Interviewer: The target is a bacterial PIN domain-containing protein: MRVYLDNCCFNRPYDNQSKLRIRLEAEAKLAIQEEIRKGALKLIWSYILDYENSKNPFRERRNQISTWRKYSTEEIVENKKLLDIARTLRGHGIKKIDTLHIASAIYAGADYFLTTDDGILKKATLIKDTHVTDPIGFIKEVLI

The starting minibinder is: QSEEENKRRLEELGREGEDNEDVRAFYAFLMDDDEMSAKEKVELYAFLLERQRRLERARRARQ

Predicted structure:
């Protein structure tokens, strides 16, 4: 099982936890990360994750997230084939940065693309070459 | 930095990636619309150029 987590998914535990949905998504994401650490899930990493994490102003958060790069089995770099995929996704009205994440996942053959971004989740049915869902949806589909 | 300074810098950075097909394709992707500001384009493209240079150094070191 090959999974890609976007930047907002990695950051969920640091978001304001006053809302139940955010707490449940954070818990689900942490459970998924434990399966990655055990080697039960194969993590895909990418250049655009490195870029977005580099902009995180909180050094401790930036460092914690970047440690997950070493658990990855692949690190996707920018390339023309990936950009052709991203352009197709642009045709669905997906934000440019988001198309780079999703295209990296598709290029790497990710079974799942995990996100907490409602803008992406609203368009999940338009994305055919990977399964776009949130961390809670992943737990339900794969672990239960 | 001003929007005009960022646009000039983006043009300069575009020239720096001239010999790498994947980097040129990425520049064209960034420049095909105005969704990202010039500042955002500079930041991302500069990041990718530095990453590409690191990858080329690593590749040469293995030869």
């Amino acid at each position: 099982m090959r999974v890609y987590l976007d930047n907002c998914c990695f950051n969920r535990p640091y978001d304001n936890q006053s809302k139940l949905r955010i707490r449940l998504e954070a818990e689900a994401k942490l459970a998924i990360q434990e399966e990655i650490r055990k080697g039960a899930l194969k993590l895909i990493w990418s250049y655009i994750l490195d870029y977005e994490n580099s902009k995180n102003p909180f050094r401790e958060r930036r460092n914690q997230i970047s440690t997950w790069r070493k658990y990855s089995t692949e690190e996707i770099v920018e390339n023309k084939k990936l950009l052709d995929i991203a352009r197709t996704l642009r045709g669905h009205g997906i934000k440019k940065i988001d198309t780079l994440h999703i295209a990296s996942a598709i290029y790497a053959g990710a079974d799942y693309f995990l996100t907490t971004d409602d803008g992406i989740l609203k368009k999940a049915t338009l994305i055919k070459d990977t399964h776009v869902t949130d961390p809670i949806g992943f737990i339900k589909e794969v672990l239960i | 930095q001003s929007e005009e300074e960022n646009k000039r810098r983006l043009e300069e950075l575009g020239r720096e990636g001239e010999d790498n097909e994947d980097v040129r394709a990425f520049y064209a992707f960034l420049m095909d619309d105005d969704e990202m500001s010039a500042k955002e384009k500079v930041e991302l493209y500069a990041f990718l150029l530095e990453r590409q240079r690191r990858l080329e150094r690593a590749r040469r070191a293995r030869q």

Designer: Every structure and binding outcome here is a computed prediction, not a measurement.

Interviewer: Binder A25 touches target K80, while E40, L44 and F47 meet target Y51. Do A25→D, E40→D, L44→I and F47→R leave binding intact?

Designer: No, predicted binding falls far below the starting design, our reference. No reliable pose emerges; losing F47's aromatic packing may contribute.

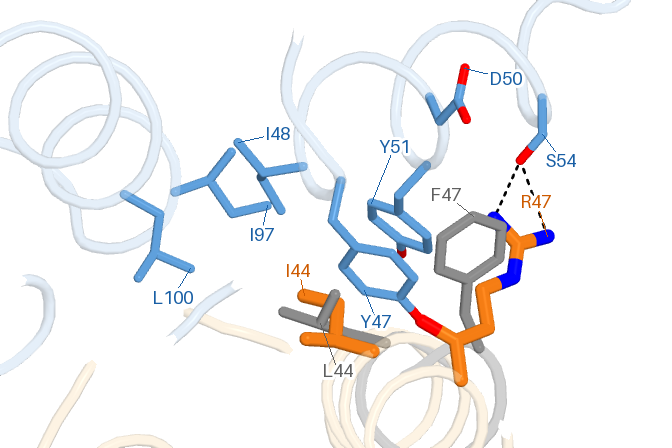
F47→R and L44→I near target Y47, I48 and Y51, with old side chains gray, new ones orange and target residues blue. Throughout, dashed lines are the polar contacts of just the one model drawn; the text goes by what most predictions agree on, which may be fewer bonds.

Interviewer: Binder F29 nestles among target L83, A86 and L100. How does F29→L, with A28→E, F47→I and L55→F, affect recognition?

Designer: Predicted recognition suffers badly, and the binder's placement is uncertain. Two aromatic contacts become aliphatic, perhaps filling their sites less well.

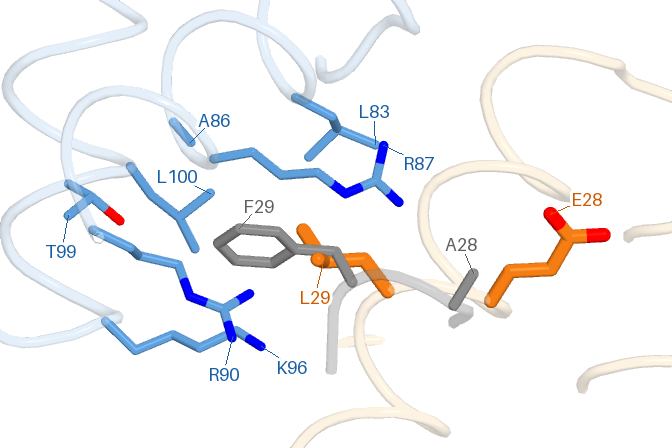
F29→L and A28→E near target L83, A86 and R87.

Interviewer: Binder E35 and E43 form salt bridges with target R90 and K55. My colleague thinks E35→R, E43→K, D22→E and A25→L weaken binding. True?

Designer: Yes, greatly, in the prediction. E22 and L25 keep the old contacts around target K80, but both bridges vanish. Positive side chains probably suit these positive partners poorly.

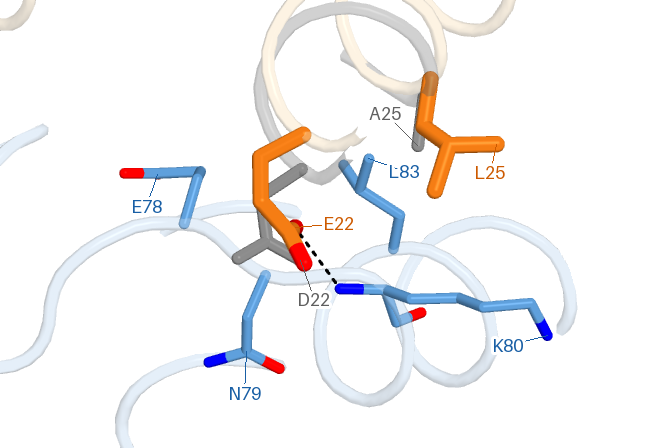
D22→E and A25→L near target N79 and K80.

Interviewer: Binder L44 rests on target I48 and Y51, and R51 pairs with target D50. Is binding better with E35→L, L44→F, F47→Y and R51→K?

Designer: No, it is predicted to be far worse. F44 reaches target I97 and L100, but L35 disengages and binder F26 loses target Y47 and L100. The added bulk may displace existing packing.

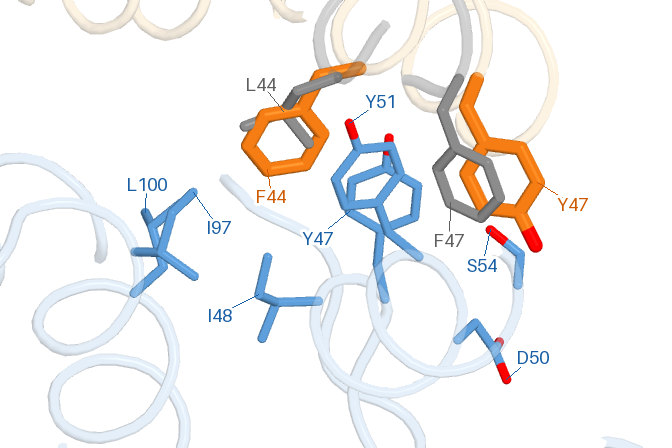
L44→F and F47→Y near target Y47, Y51 and L100.

Interviewer: I need at least the reference's binding. Does E35→L, with E40→M, L44→H and F47→M at the contacts with target Y51, clear that bar?

Designer: No, it is predicted to fall far short, without a dependable pose. Losing an acid and a phenyl ring could both matter.

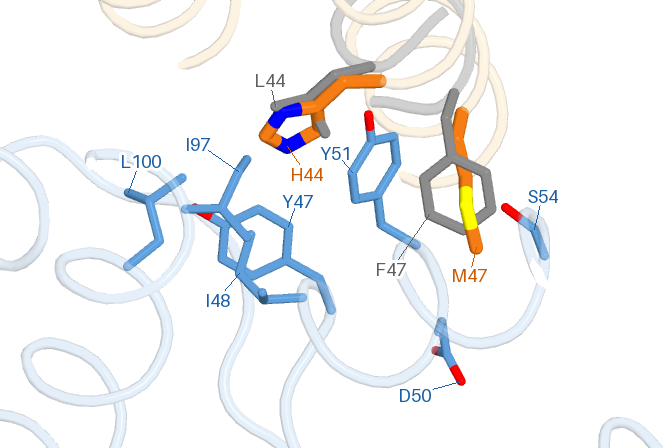
F47→M and L44→H near target I48, D50 and Y51.

Interviewer: Binder M36, in the loop, lies against target K96 and I97. Does binding survive F29→V, M36→V, E43→D and L44→V?

Designer: No, modelled binding is severely impaired, with no settled pose. All four side chains shorten, possibly leaving gaps.

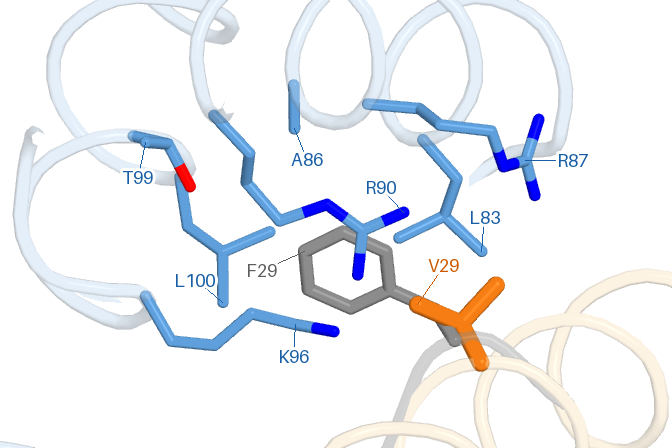
F29→V near target L83, A86 and L100.

Interviewer: Binder L30 grazes target K96, and L48 touches target Y47 and E78. What do A28→K, F29→M, L30→F and L48→F do to recognition?

Designer: It drops sharply in the prediction. F30 reaches target L100, but M29 loses target R87, R90 and L100, and F48 loses target Y47. Methionine seems to cover less than the ring does.

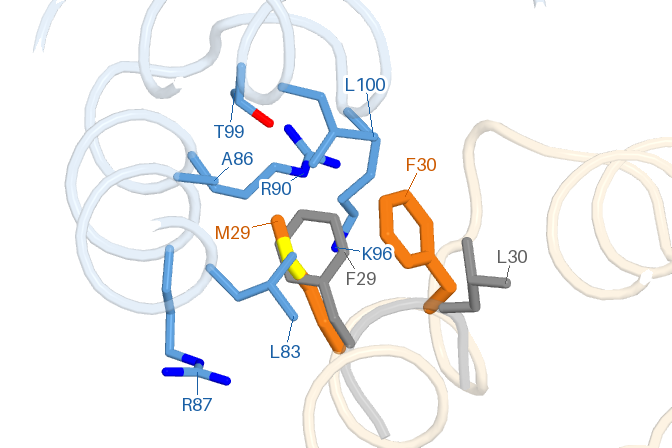
F29→M and L30→F near target L83, K96 and L100.

Interviewer: My colleague expects poorer binding from E35→I, E40→K, E43→M and F47→V, which alter the contacts with target R90, K55 and Y51. Do you?

Designer: Yes, the prediction is much poorer and gives no trustworthy pose. Removing three acids may hurt against this lysine- and arginine-rich surface.

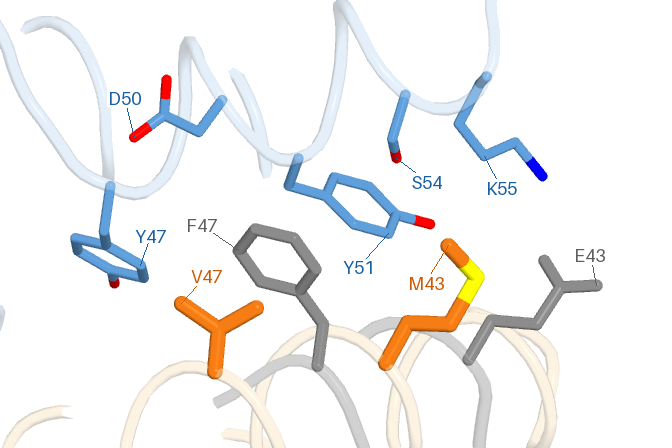
F47→V and E43→M near target Y51 and K55.

Interviewer: Binder helix 3 faces target Y47, D50 and Y51. Do E43→D, L44→M, L48→I and R51→P there improve binding?

Designer: No, predicted binding is worse. M44 adds target I97 and L100, but the salt bridges to target K55 and D50 disappear. Aspartate may be too short, and proline may disturb the helix.

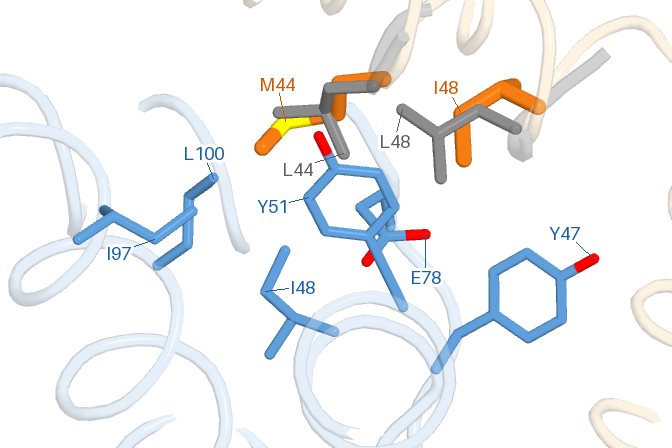
L44→M and L48→I near target Y47, I48 and I97.

Interviewer: Binder L44, F47 and L48 cover target Y47, I48 and Y51. Do L44→N, F47→L and L48→D, plus E35→D, meet the reference's standard?

Designer: No, they miss it widely in the prediction, and the pose is unresolved. Polar replacements probably spoil that hydrophobic face.

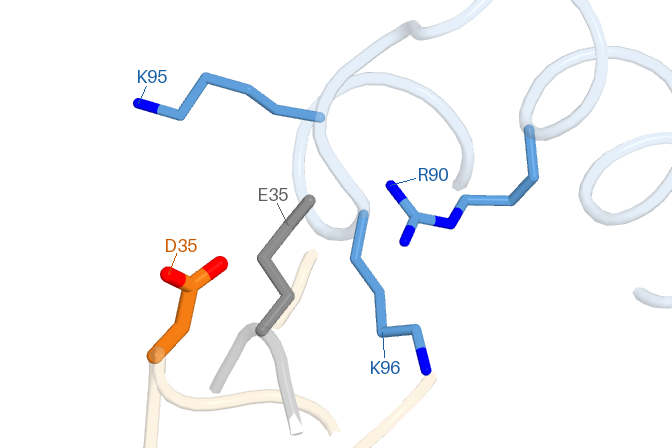
E35→D near target R90, K95 and K96, with the variant laid onto the earlier design's pose.

Interviewer: Binder F29, L30 and M36 all border target K96. Do F29→W, L30→E, M36→Q and E43→Q preserve binding?

Designer: No, computed binding is far weaker. Without a credible pose, I cannot separate the larger ring from the lost hydrophobic groups and altered charges.

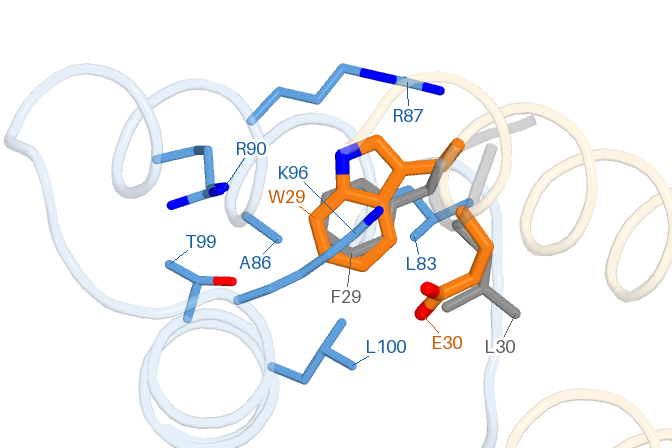
F29→W and L30→E near target L83, K96 and L100.

Interviewer: Binder F26 contacts target Y47, E78, L83 and L100. How does recognition respond to F26→D, L44→I, L48→F and Q52→I?

Designer: It suffers heavily in the model. D26 keeps only target E78, placing like charges together. Repulsion and lost hydrophobic packing are plausible causes.

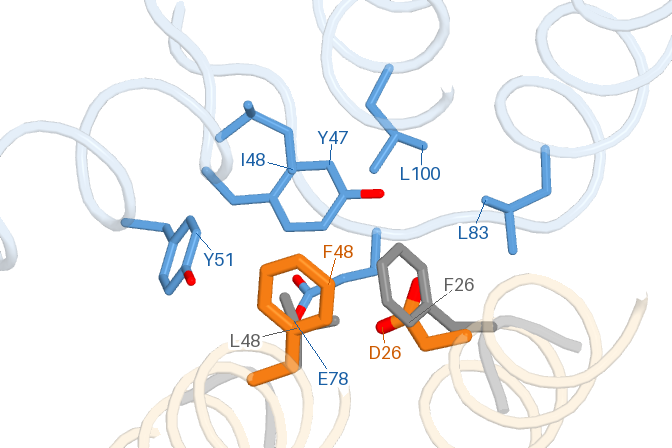
F26→D and L48→F near target Y47, E78 and L83.

Interviewer: Binder D33 forms salt bridges with target R90 and K96. Are D33→Y, M36→W, F47→M and L55→E detrimental, as my colleague suspects?

Designer: Yes, the predicted loss is large. W36 gains target L100, but Y33 forms neither bridge and binder F26 loses target Y47 and L100. The new packing apparently cannot compensate.

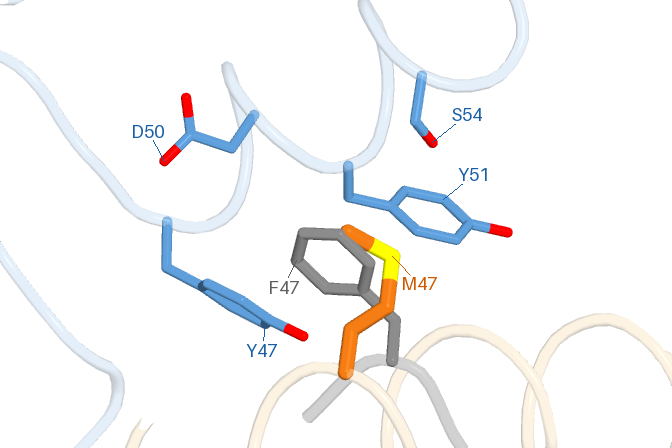
F47→M near target Y47, D50 and Y51.

Interviewer: Binder Q52 skims target E78, while L55 has no lasting contact. Is binding stronger with D33→M, L48→A, Q52→K and L55→Q?

Designer: No, it is computed to be weaker. M33 touches target R90 and K96 without pairing charges, and A48 loses target Y47. Those losses may outweigh new salt bridges elsewhere.

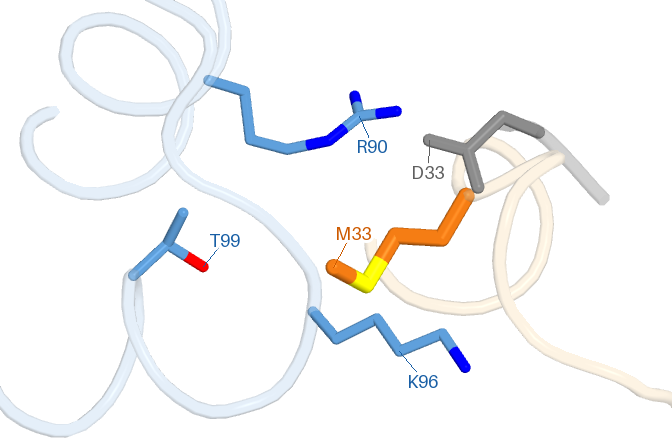
D33→M near target R90 and K96.

Interviewer: Binder D32 pairs with target R87 and K96, beside F29's pocket. Does a variant with F29→W, D32→E, E35→D and L55→R at least match the reference?

Designer: Yes, it surpasses it in the prediction and becomes the new reference. W29 keeps most pocket contacts and the backbone hydrogen bond to target K96. E32 bridges only to target R87, and D35 loses the bridge to target R90. However, R55 pairs with target E78, and binder E21 with target K80, which may help. F29→W and E35→D also appear in losing variants, so context seems to matter.

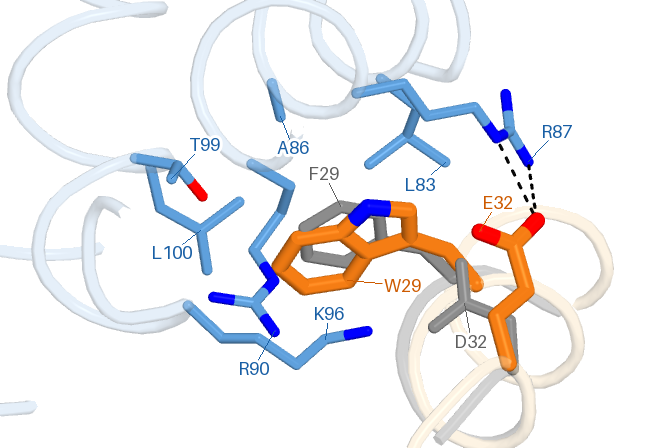
F29→W and D32→E near target L83, R87 and K96.

Interviewer: Binder D22 touches target N79 and K80, D35 touches target R90 and K96, and D19 and R62 make no steady contact. Do D19→G, D22→I, D35→E and R62→A leave binding intact?

Designer: Yes, predicted binding improves, making this the reference. I22 rests on target E78, the restored E35 regains target K95, and binder M36 regains target I97. Binder Q52 hydrogen-bonds to target E78, although R55's bridge goes. Better loop packing may contribute, but no swap is isolated.

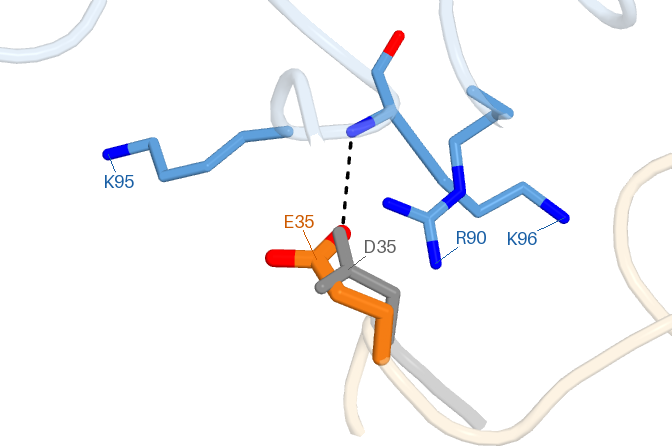
D35→E near target R90, K95 and K96.

Interviewer: Binder E35 now meets target R90, K95 and K96, with D33 alongside. How do A25→S, L30→I, D33→E and E35→Q affect recognition?

Designer: Predicted recognition declines. E33 keeps both salt bridges, but Q35 only brushes target R90, and binder M36 loses target I97. An acid at 35 may help seat the loop.

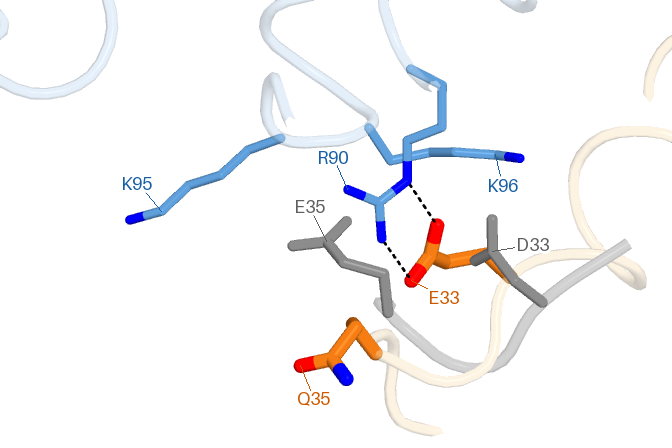
D33→E and E35→Q near target R90, K95 and K96.

Interviewer: Which design is best overall?

Designer: The one carrying D19→G, D22→I, F29→W, D32→E, L55→R and R62→A. It is predicted to bind far better than the start, with a confidently modelled interface: QSEEENKRRLEELGREGEGNEIVRAFYAWLMEDDEMSAKEKVELYAFLLERQRRRERARRAAQ

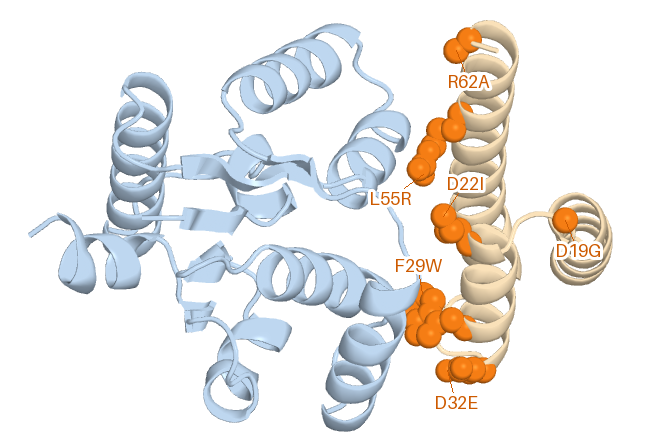
The final complex, with the target pale blue, the binder pale orange and changed side chains as orange spheres.

Interviewer: What does this target want from a binder?

Designer: The predictions favor aromatic rings at binder 26 and 29, against target L83 and L100, and acids at 32, 33, 35 and 43, facing target R87, R90, K96 and K55. They favor keeping binder M36 on target I97, L44 and F47 on target Y51, and L48 on target Y47, with R51 and Q52 as polar partners for target E78.

They disfavor shrinking the aromatics, neutralizing or reversing those acids, and putting an acid at 26 or proline in helix 3. Since swaps always come in groups, each single-position preference remains an inference.